# Substitutions in a nanobody against a Bacillaceae response regulator

The target was a DNA-binding response regulator from Bacillaceae, or possibly one domain of it: MKVTSLEKEIIELIAHEVPNKEIAKILCYSQRNIEHQISKLFYKFGVQTRVGLIIATISMGLLDLSKIKKVI

The starting binder was a nanobody (VHH): EVQLVESGGGLVQPGGSLRLSCAASGSTGRYLFMAWYRQAPGKGRELVAGILDSGRERYADSVKGRFTISRDNAKNTLYLQMNSLRPEDTAVYYCAFLIESGSSGSFRTYWGQGTLVTVSS

Predicted structure:
Amino acid sequence: MKVTSLEKEIIELIAHEVPNKEIAKILCYSQRNIEHQISKLFYKFGVQTRVGLIIATISMGLLDLSKIKKVI
Amino acid sequence: EVQLVESGGGLVQPGGSLRLSCAASGSTGRYLFMAWYRQAPGKGRELVAGILDSGRERYADSVKGRFTISRDNAKNTLYLQMNSLRPEDTAVYYCAFLIESGSSGSFRTYWGQGTLVTVSS
Repeated sequence: MKVTSLEKEIIELIAHEVPNKEIAKILCYSQRNIEHQISKLFYKFGVQTRVGLIIATISMGLLDLSKIKKVI
Repeated sequence: EVQLVESGGGLVQPGGSLRLSCAASGSTGRYLFMAWYRQAPGKGRELVAGILDSGRERYADSVKGRFTISRDNAKNTLYLQMNSLRPEDTAVYYCAFLIESGSSGSFRTYWGQGTLVTVSS
């Protein structure tokens, strides 16, 4: 499975719980484009939700939890 | 309250180099994404290079291999090393930081005022 550099950025920002609106702002895309990219990621990973996407990407080693959020 | 200050712009000949700096002050949040953008006259703003909290970098195709993004987390400063500059790189360059404030995910994007880079003989 091939994941683009942009897709990896989106996944990482989702893992930080960043809303789509803010992802769109910082990446210089429309919110509609970001929503489309996320829908394509759901299809690519066979998941239905942002939580499902994060679980799948951790399981595959694409996302390193130690770099995403500190323990509360 | 967060203030971003760019520096390092100027006039340079084609083939030359510049190093841009962007220093952040006024916040202790987590810097989730730090990026450089540029806007040429009559054009839209485009992302030039970005770096995620994890250290993952992305570059626009037009600058790949010529520009290098880097950061100094101790100084809350973002850098852009621009080599092999071309007239097409002429633009106002902006930095932006996506910051998560506090412990519970208040997210804001902050922008610098911009620094002009002119590449001309």

Residues are numbered sequentially along each chain, not by an antibody scheme. The site on the target included a helical stretch bearing Lys8, Glu9, Glu12, Leu13 and His16, a loop with Val18 and Pro19, and another helical stretch bearing Glu22, Ile26 and Leu27. It thus mixed charged groups with hydrophobic surface.

All structures and binding outcomes here were predicted by computer, not measured. Each variant was made from, and compared with, the best design up to that point, called the parent sequence.

## 1. S54Y

Ser54, in the binder's CDR2, hydrogen-bonded to target Glu12 through both backbone and side chain. With tyrosine in its place, the variant ranked lower. Tyr54 lay against target His16 and Lys67, the bonds to Glu12 disappeared, and binder Leu52 lost touch with target Glu9 and Leu13. The ring probably could not fit where serine's short hydroxyl met the carboxylate.

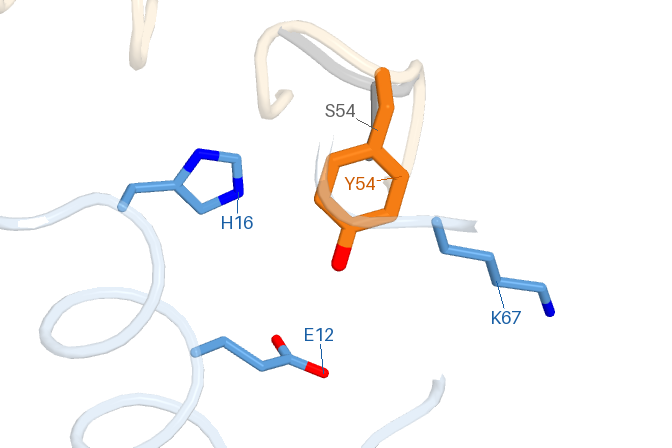
S54Y near target Glu12, His16 and Lys67, with the old binder laid onto the new pose, the old side chain gray, the new one orange and target residues blue. These views use one predicted model apiece and draw its polar contacts as dashes; the text follows the consensus of the predictions, so the two can differ.

## 2. D53E and S54F

This variant changed neighbours in CDR2: Asp53, which only grazed target Glu12, His16, Lys67 and Ile68, and Ser54, the partner of Glu12. It ranked far lower, and no reliable binding pose emerged. Another ring at position 54 may have disrupted the same hydrogen bonds, although the substitutions' effects could not be separated.

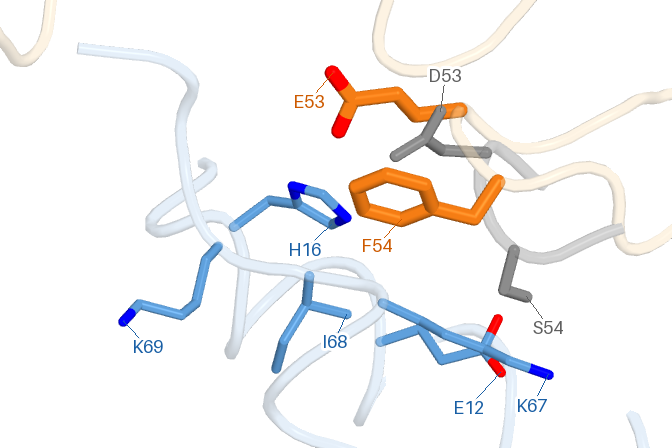
D53E and S54F with target Glu12, His16, Lys67 and Ile68.

## 3. F33D

In CDR1, aspartate replaced Phe33, whose ring rested on target Glu9, Ile26 and Leu27. The substitution was predicted to diminish binding sharply, and the nanobody could no longer be placed with confidence. Aspartate presumably left the hydrophobic patch uncovered while bringing a negative charge close to Glu9.

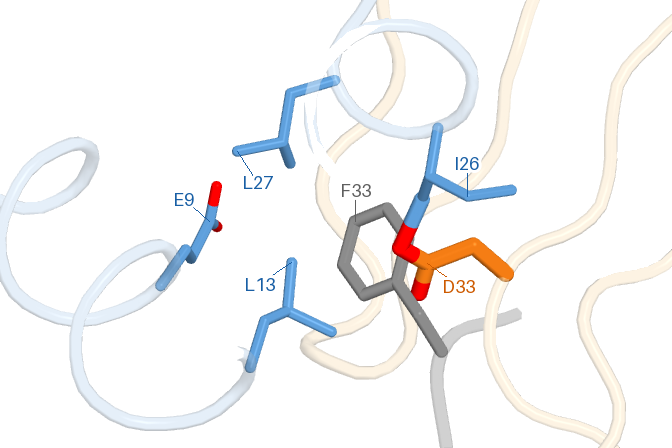
F33D beside target Glu9, Leu13, Ile26 and Leu27.

## 4. L52M

Leu52 of CDR2, nestled against target Glu9, Glu12 and Leu13, became methionine. The ranking hardly moved, and the parent sequence stayed. Met52 touched the same residues, suggesting that a flexible hydrophobic side chain of similar size could do leucine's job.

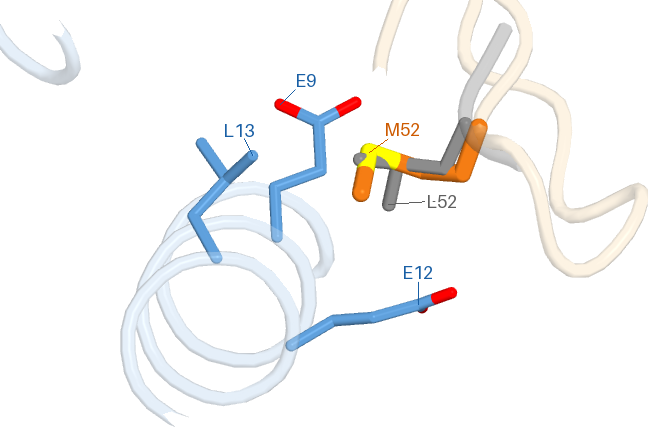
L52M with target Glu9, Glu12 and Leu13.

## 5. R58Q

Arg58 in CDR2 lay along target Ser5, Leu6 and Glu9, forming a salt bridge with the glutamate. When it became glutamine, the modelled interaction got weaker. Gln58 still touched Glu9 but lost the salt bridge and the other contacts. Both arginine's charge and its reach probably mattered.

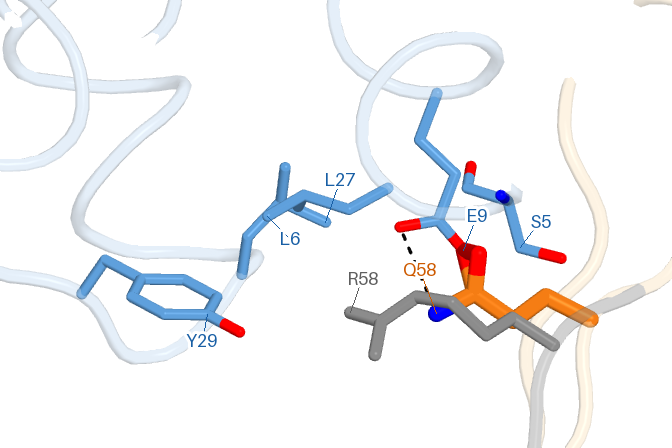
R58Q near target Ser5, Leu6 and Glu9.

## 6. T109V

Valine replaced CDR3 Thr109, which hydrogen-bonded to target Glu22. This variant ranked below the parent sequence. The pose shifted, Val109 met target Ile68, and the binder's framework Tyr37 stopped packing against target Ile26. Valine has threonine's shape without its hydroxyl, so the hydrogen bond may have helped to orient this parent sequence.

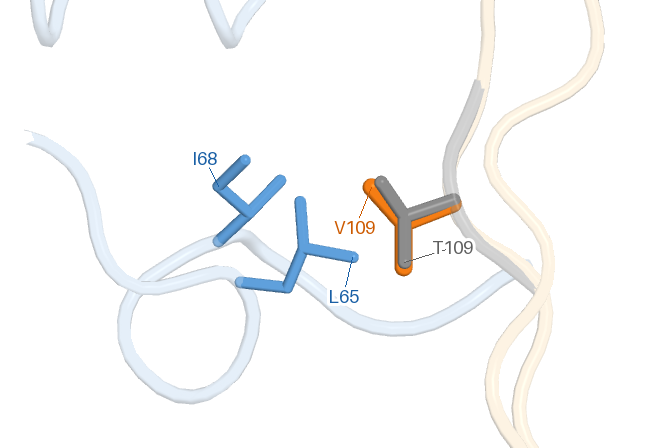
T109V with target Leu65 and Ile68, the old binder overlaid on the new pose.

## 7. D53H

Binder Asp53, with its glancing contacts to target Glu12, His16, Lys67 and Ile68, was changed to histidine. Predicted binding was about the same, and the substitution was not kept. His53 leaned on target His16 and hydrogen-bonded to the Lys67 backbone. Binder Arg30 gained a hydrogen bond to His16 but also approached the like-charged target Lys70, so gains and costs may have cancelled.

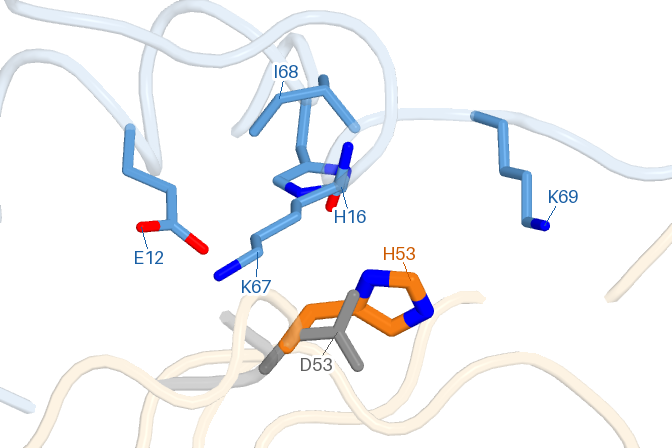
D53H among target Glu12, His16, Lys67 and Ile68.

## 8. L32N and L98I

Leu32 in CDR1 touched target His16, while Leu98 in CDR3 sat against target Val18 and Ile26. Changing them to asparagine and isoleucine made the modelled interaction much weaker and left the pose uncertain. Added polarity at position 32, branching nearer the backbone at position 98, or both could have spoiled the fit.

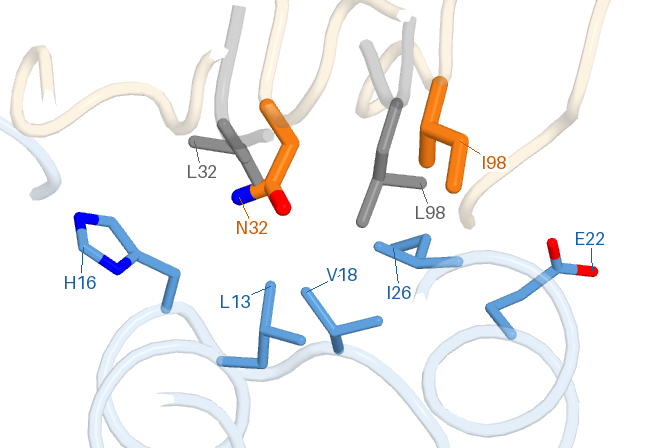
L32N and L98I with target Leu13, His16, Val18 and Ile26.

## 9. F107W

Phe107 of CDR3, which covered the target loop at Glu17, Val18 and Pro19, became tryptophan. The variant ranked far higher and became the parent sequence. Trp107 packed against target His16 and Val18 and hydrogen-bonded to the His16 backbone. Elsewhere, binder Arg30 bonded to His16, and binder Leu32 and Thr109 reached target Leu13 and Ile26, respectively. Tryptophan offers a broader ring and an NH donor that phenylalanine lacks, which likely seated the surrounding loops more snugly.

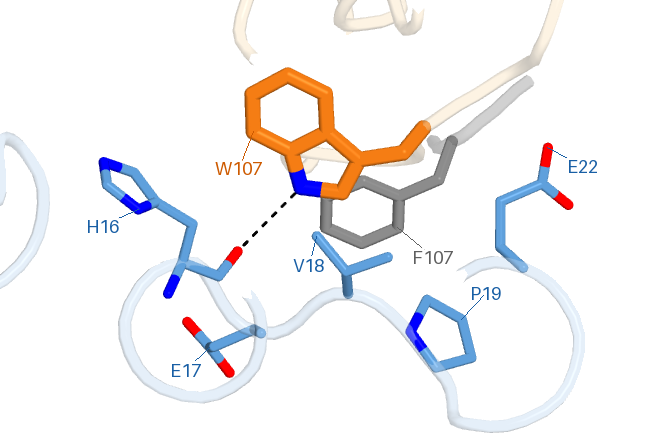
F107W beside target His16, Glu17, Val18 and Pro19.

## 10. F33V

In the new parent sequence, binder Phe33 contacted target Ile26 and Leu27. Substituting valine was predicted to diminish binding. Val33 reached only Ile26. Binder Tyr37, Leu47 and Leu52 also lost hydrophobic contacts, although framework Trp111 picked up target Cys28. Taken with F33D, this suggested that the position needed a ring's breadth as well as hydrophobicity.

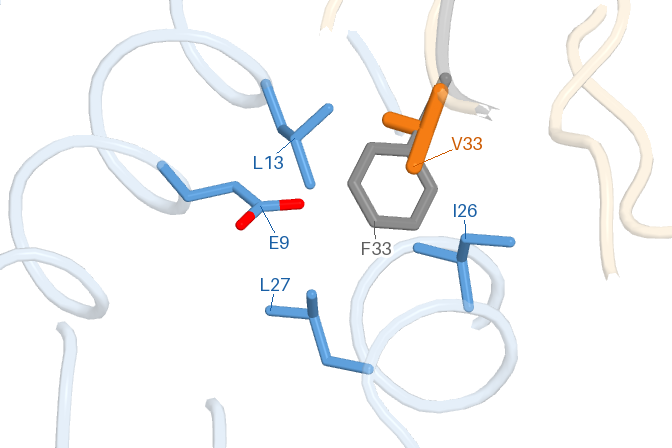
F33V with target Glu9, Leu13, Ile26 and Leu27.

## 11. L98F

Phenylalanine replaced binder Leu98, which now rested on target Val18. The ranking fell steeply. Phe98 touched target Ile26 instead, while binder Tyr37 lost its packing on Ile26 and binder Phe33 drew away from target Leu27. New hydrogen bonds from CDR2 did not compensate. The larger ring may have crowded its neighbours off the hydrophobic patch.

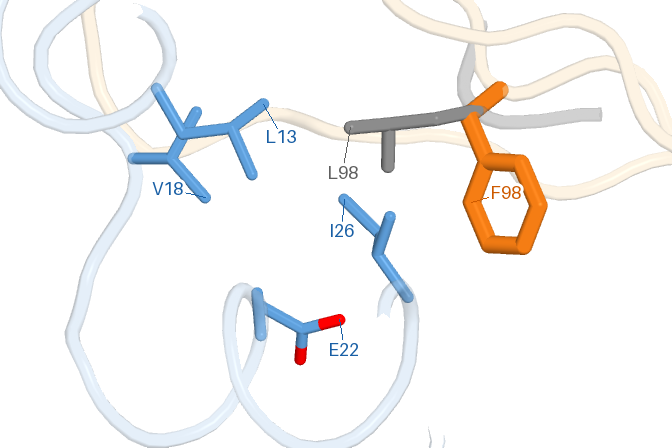
L98F near target Leu13, Val18, Glu22 and Ile26.

## 12. L32T

Binder Leu32, now bridging target Leu13 and His16, was changed to threonine. The modelled interaction became much weaker. Thr32 kept His16 and hydrogen-bonded to it, as did binder Asp53, but it no longer reached Leu13. Binder Arg58 also left target Ser5 and Leu6. The added hydrogen bonds were apparently a poor trade for leucine's nonpolar bulk, perhaps because polar groups must give up water to form them.

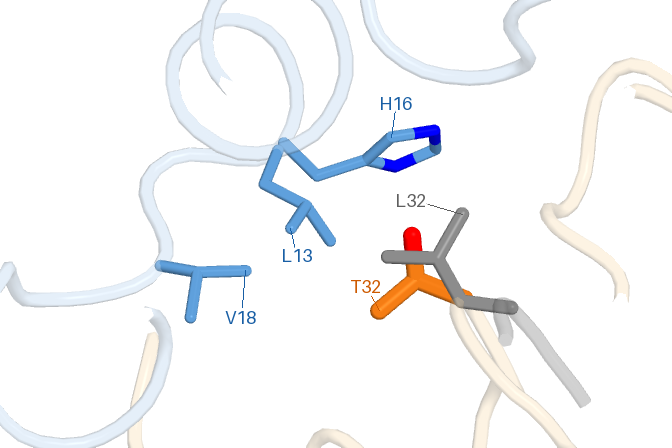
L32T with target Leu13, His16 and Val18.

## 13. R56N and T109V

Arg56 in CDR2 touched target Lys8 and Glu12, forming a salt bridge with the glutamate while sitting near the lysine's like charge. It became asparagine, and binder Thr109, which bonded to target Glu22 and touched Ile26, became valine. The variant ranked about level with the parent sequence and was not carried forward.

Asn56 hydrogen-bonded to the target Ser5 backbone and still touched Lys8, while Val109 stayed on Ile26. T109V alone had ranked lower earlier, so either R56N offset its cost or the Trp107 parent sequence depended less on that hydroxyl.

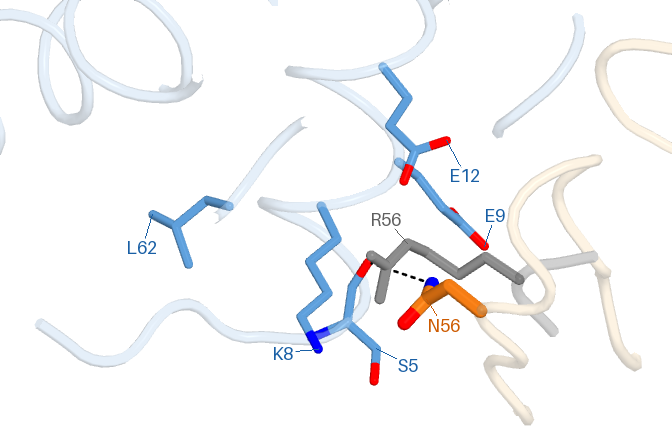
R56N among target Ser5, Lys8, Glu9 and Glu12.

## 14. L52Y

Tyrosine took the place of binder Leu52, which lay on target Glu9, Glu12 and Leu13. Predicted binding was essentially unchanged, so leucine stayed. Tyr52 hydrogen-bonded to Glu9 and packed against Glu9 and Leu13, but binder Asp53 came near the like-charged Glu12, and binder Phe33 lost target Leu27. As with methionine, the position seemed to accept another sizeable side chain without net benefit.

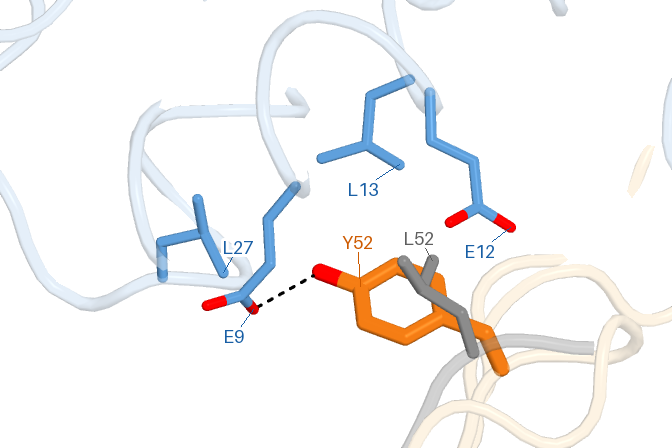
L52Y with target Glu9, Glu12, Leu13 and Leu27.

## 15. L32P and S54R

Proline replaced binder Leu32, which contacted target Leu13 and His16, and arginine replaced binder Ser54, which bonded to target Glu12. Together they were predicted to diminish binding greatly. With no dependable pose, contacts could not explain the result. Proline may have distorted CDR1, or arginine may have been too bulky despite a charge suited to Glu12.

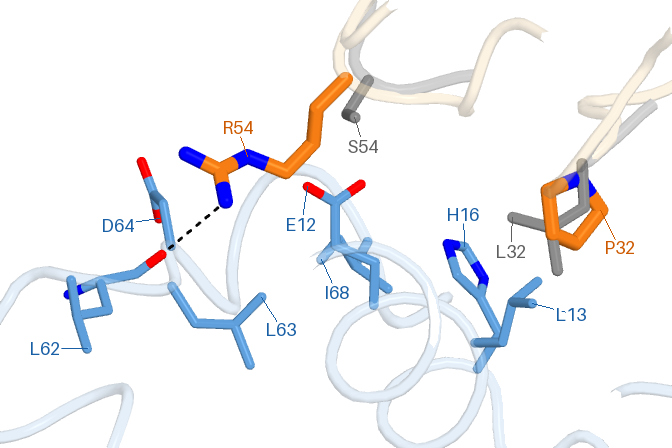
L32P and S54R near target Glu12, Leu13 and His16.

## 16. R30F

Arg30 in CDR1, hydrogen-bonded to target His16, was changed to phenylalanine. The modelled interaction got stronger, and this variant became the parent sequence. Phe30 lay against target His16 and Lys69, and binder Trp107 gained contact with target Pro19. A neutral ring can pack on histidine and on lysine's hydrocarbon stem, which probably suited this lysine-rich edge better than another positive charge.

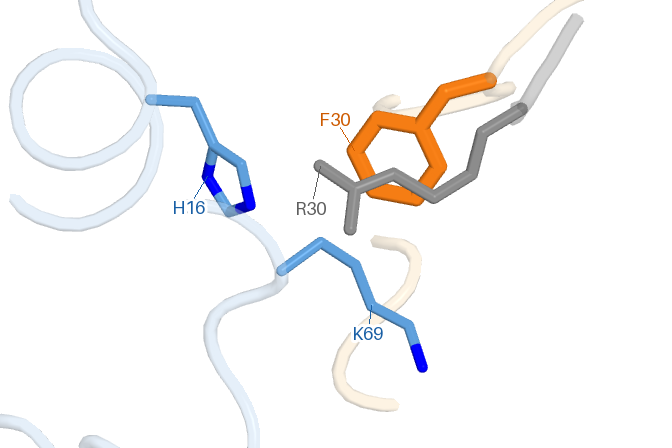
R30F beside target His16 and Lys69.

## 17. F33Y and E100Q

Binder Phe33, resting on target Glu9, Ile26 and Leu27, became tyrosine, while CDR3 Glu100, salt-bridged to target Lys70, became glutamine. The pair was predicted to boost binding, and both substitutions were kept.

Tyr33 preserved the ring's contacts and added a hydrogen bond to Glu9, whereas Gln100 had no consistent contact with the target. Binder Tyr37 shifted its packing from Ile26 to Leu27 and bonded to that residue's backbone. The new hydroxyl was a plausible source of the gain, but neither substitution was tested alone.

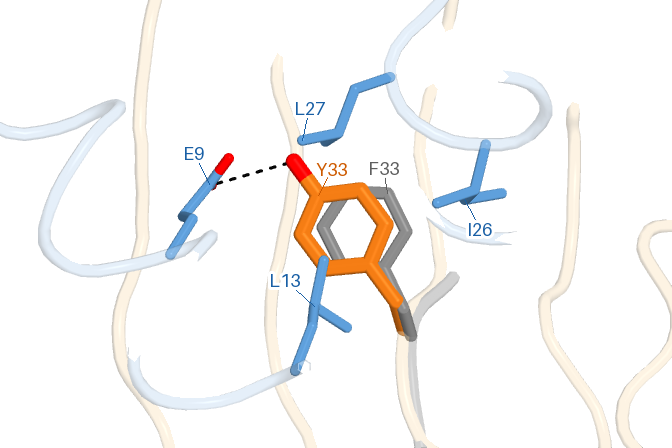
F33Y with target Glu9, Leu13, Ile26 and Leu27.

## The resulting design

The best design carried R30F, F33Y, E100Q and F107W. It ranked far higher than the starting nanobody, and its interface was predicted with confidence.

Its sequence was: EVQLVESGGGLVQPGGSLRLSCAASGSTGFYLYMAWYRQAPGKGRELVAGILDSGRERYADSVKGRFTISRDNAKNTLYLQMNSLRPEDTAVYYCAFLIQSGSSGSWRTYWGQGTLVTVSS

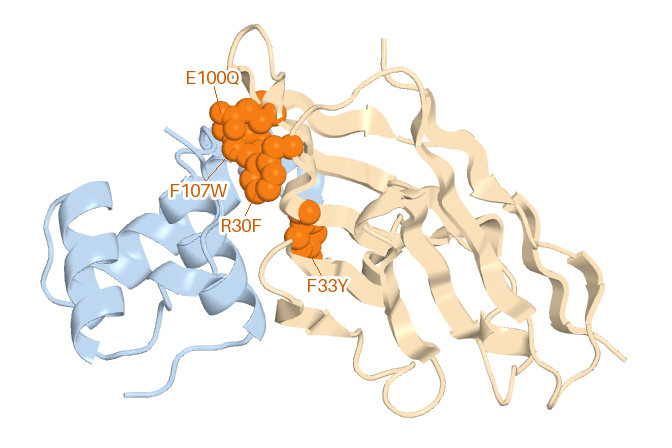
The whole final complex, with the target pale blue, the binder pale orange and side chains that differ from the start as orange spheres.

## What this target wants from a binder

Around target His16, the predictions favored broad, largely nonpolar binder side chains. Tryptophan at position 107, which also bonded to the target backbone, gave the largest predicted gain. Phenylalanine was preferred to arginine at 30, and leucine at 32 spanned target Leu13 and His16.

Over target Val18, Ile26 and Leu27, they favored leucine at binder position 98 and an aromatic ring at 33, supported by framework Tyr37. Tyrosine at 33 also bonded to target Glu9, though its advantage was seen only together with E100Q.

At the acidic target residues Glu9 and Glu12, the favored binder partners were a long, positive arginine at 58 and a small, hydrogen-bonding serine at 54. Threonine at 109 served target Glu22, with less consistent evidence that it was needed. Binder positions 52 and 53 tolerated the single substitutions tried, and 56 tolerated asparagine alongside T109V.

The predictions argued against shrinking or charging binder position 33, placing a small polar residue at 32, putting a ring at 54 or 98, and trading arginine for glutamine at 58. They favored new hydrogen bonds where hydrophobic packing was also retained, and gave no reason to sacrifice that packing to gain them.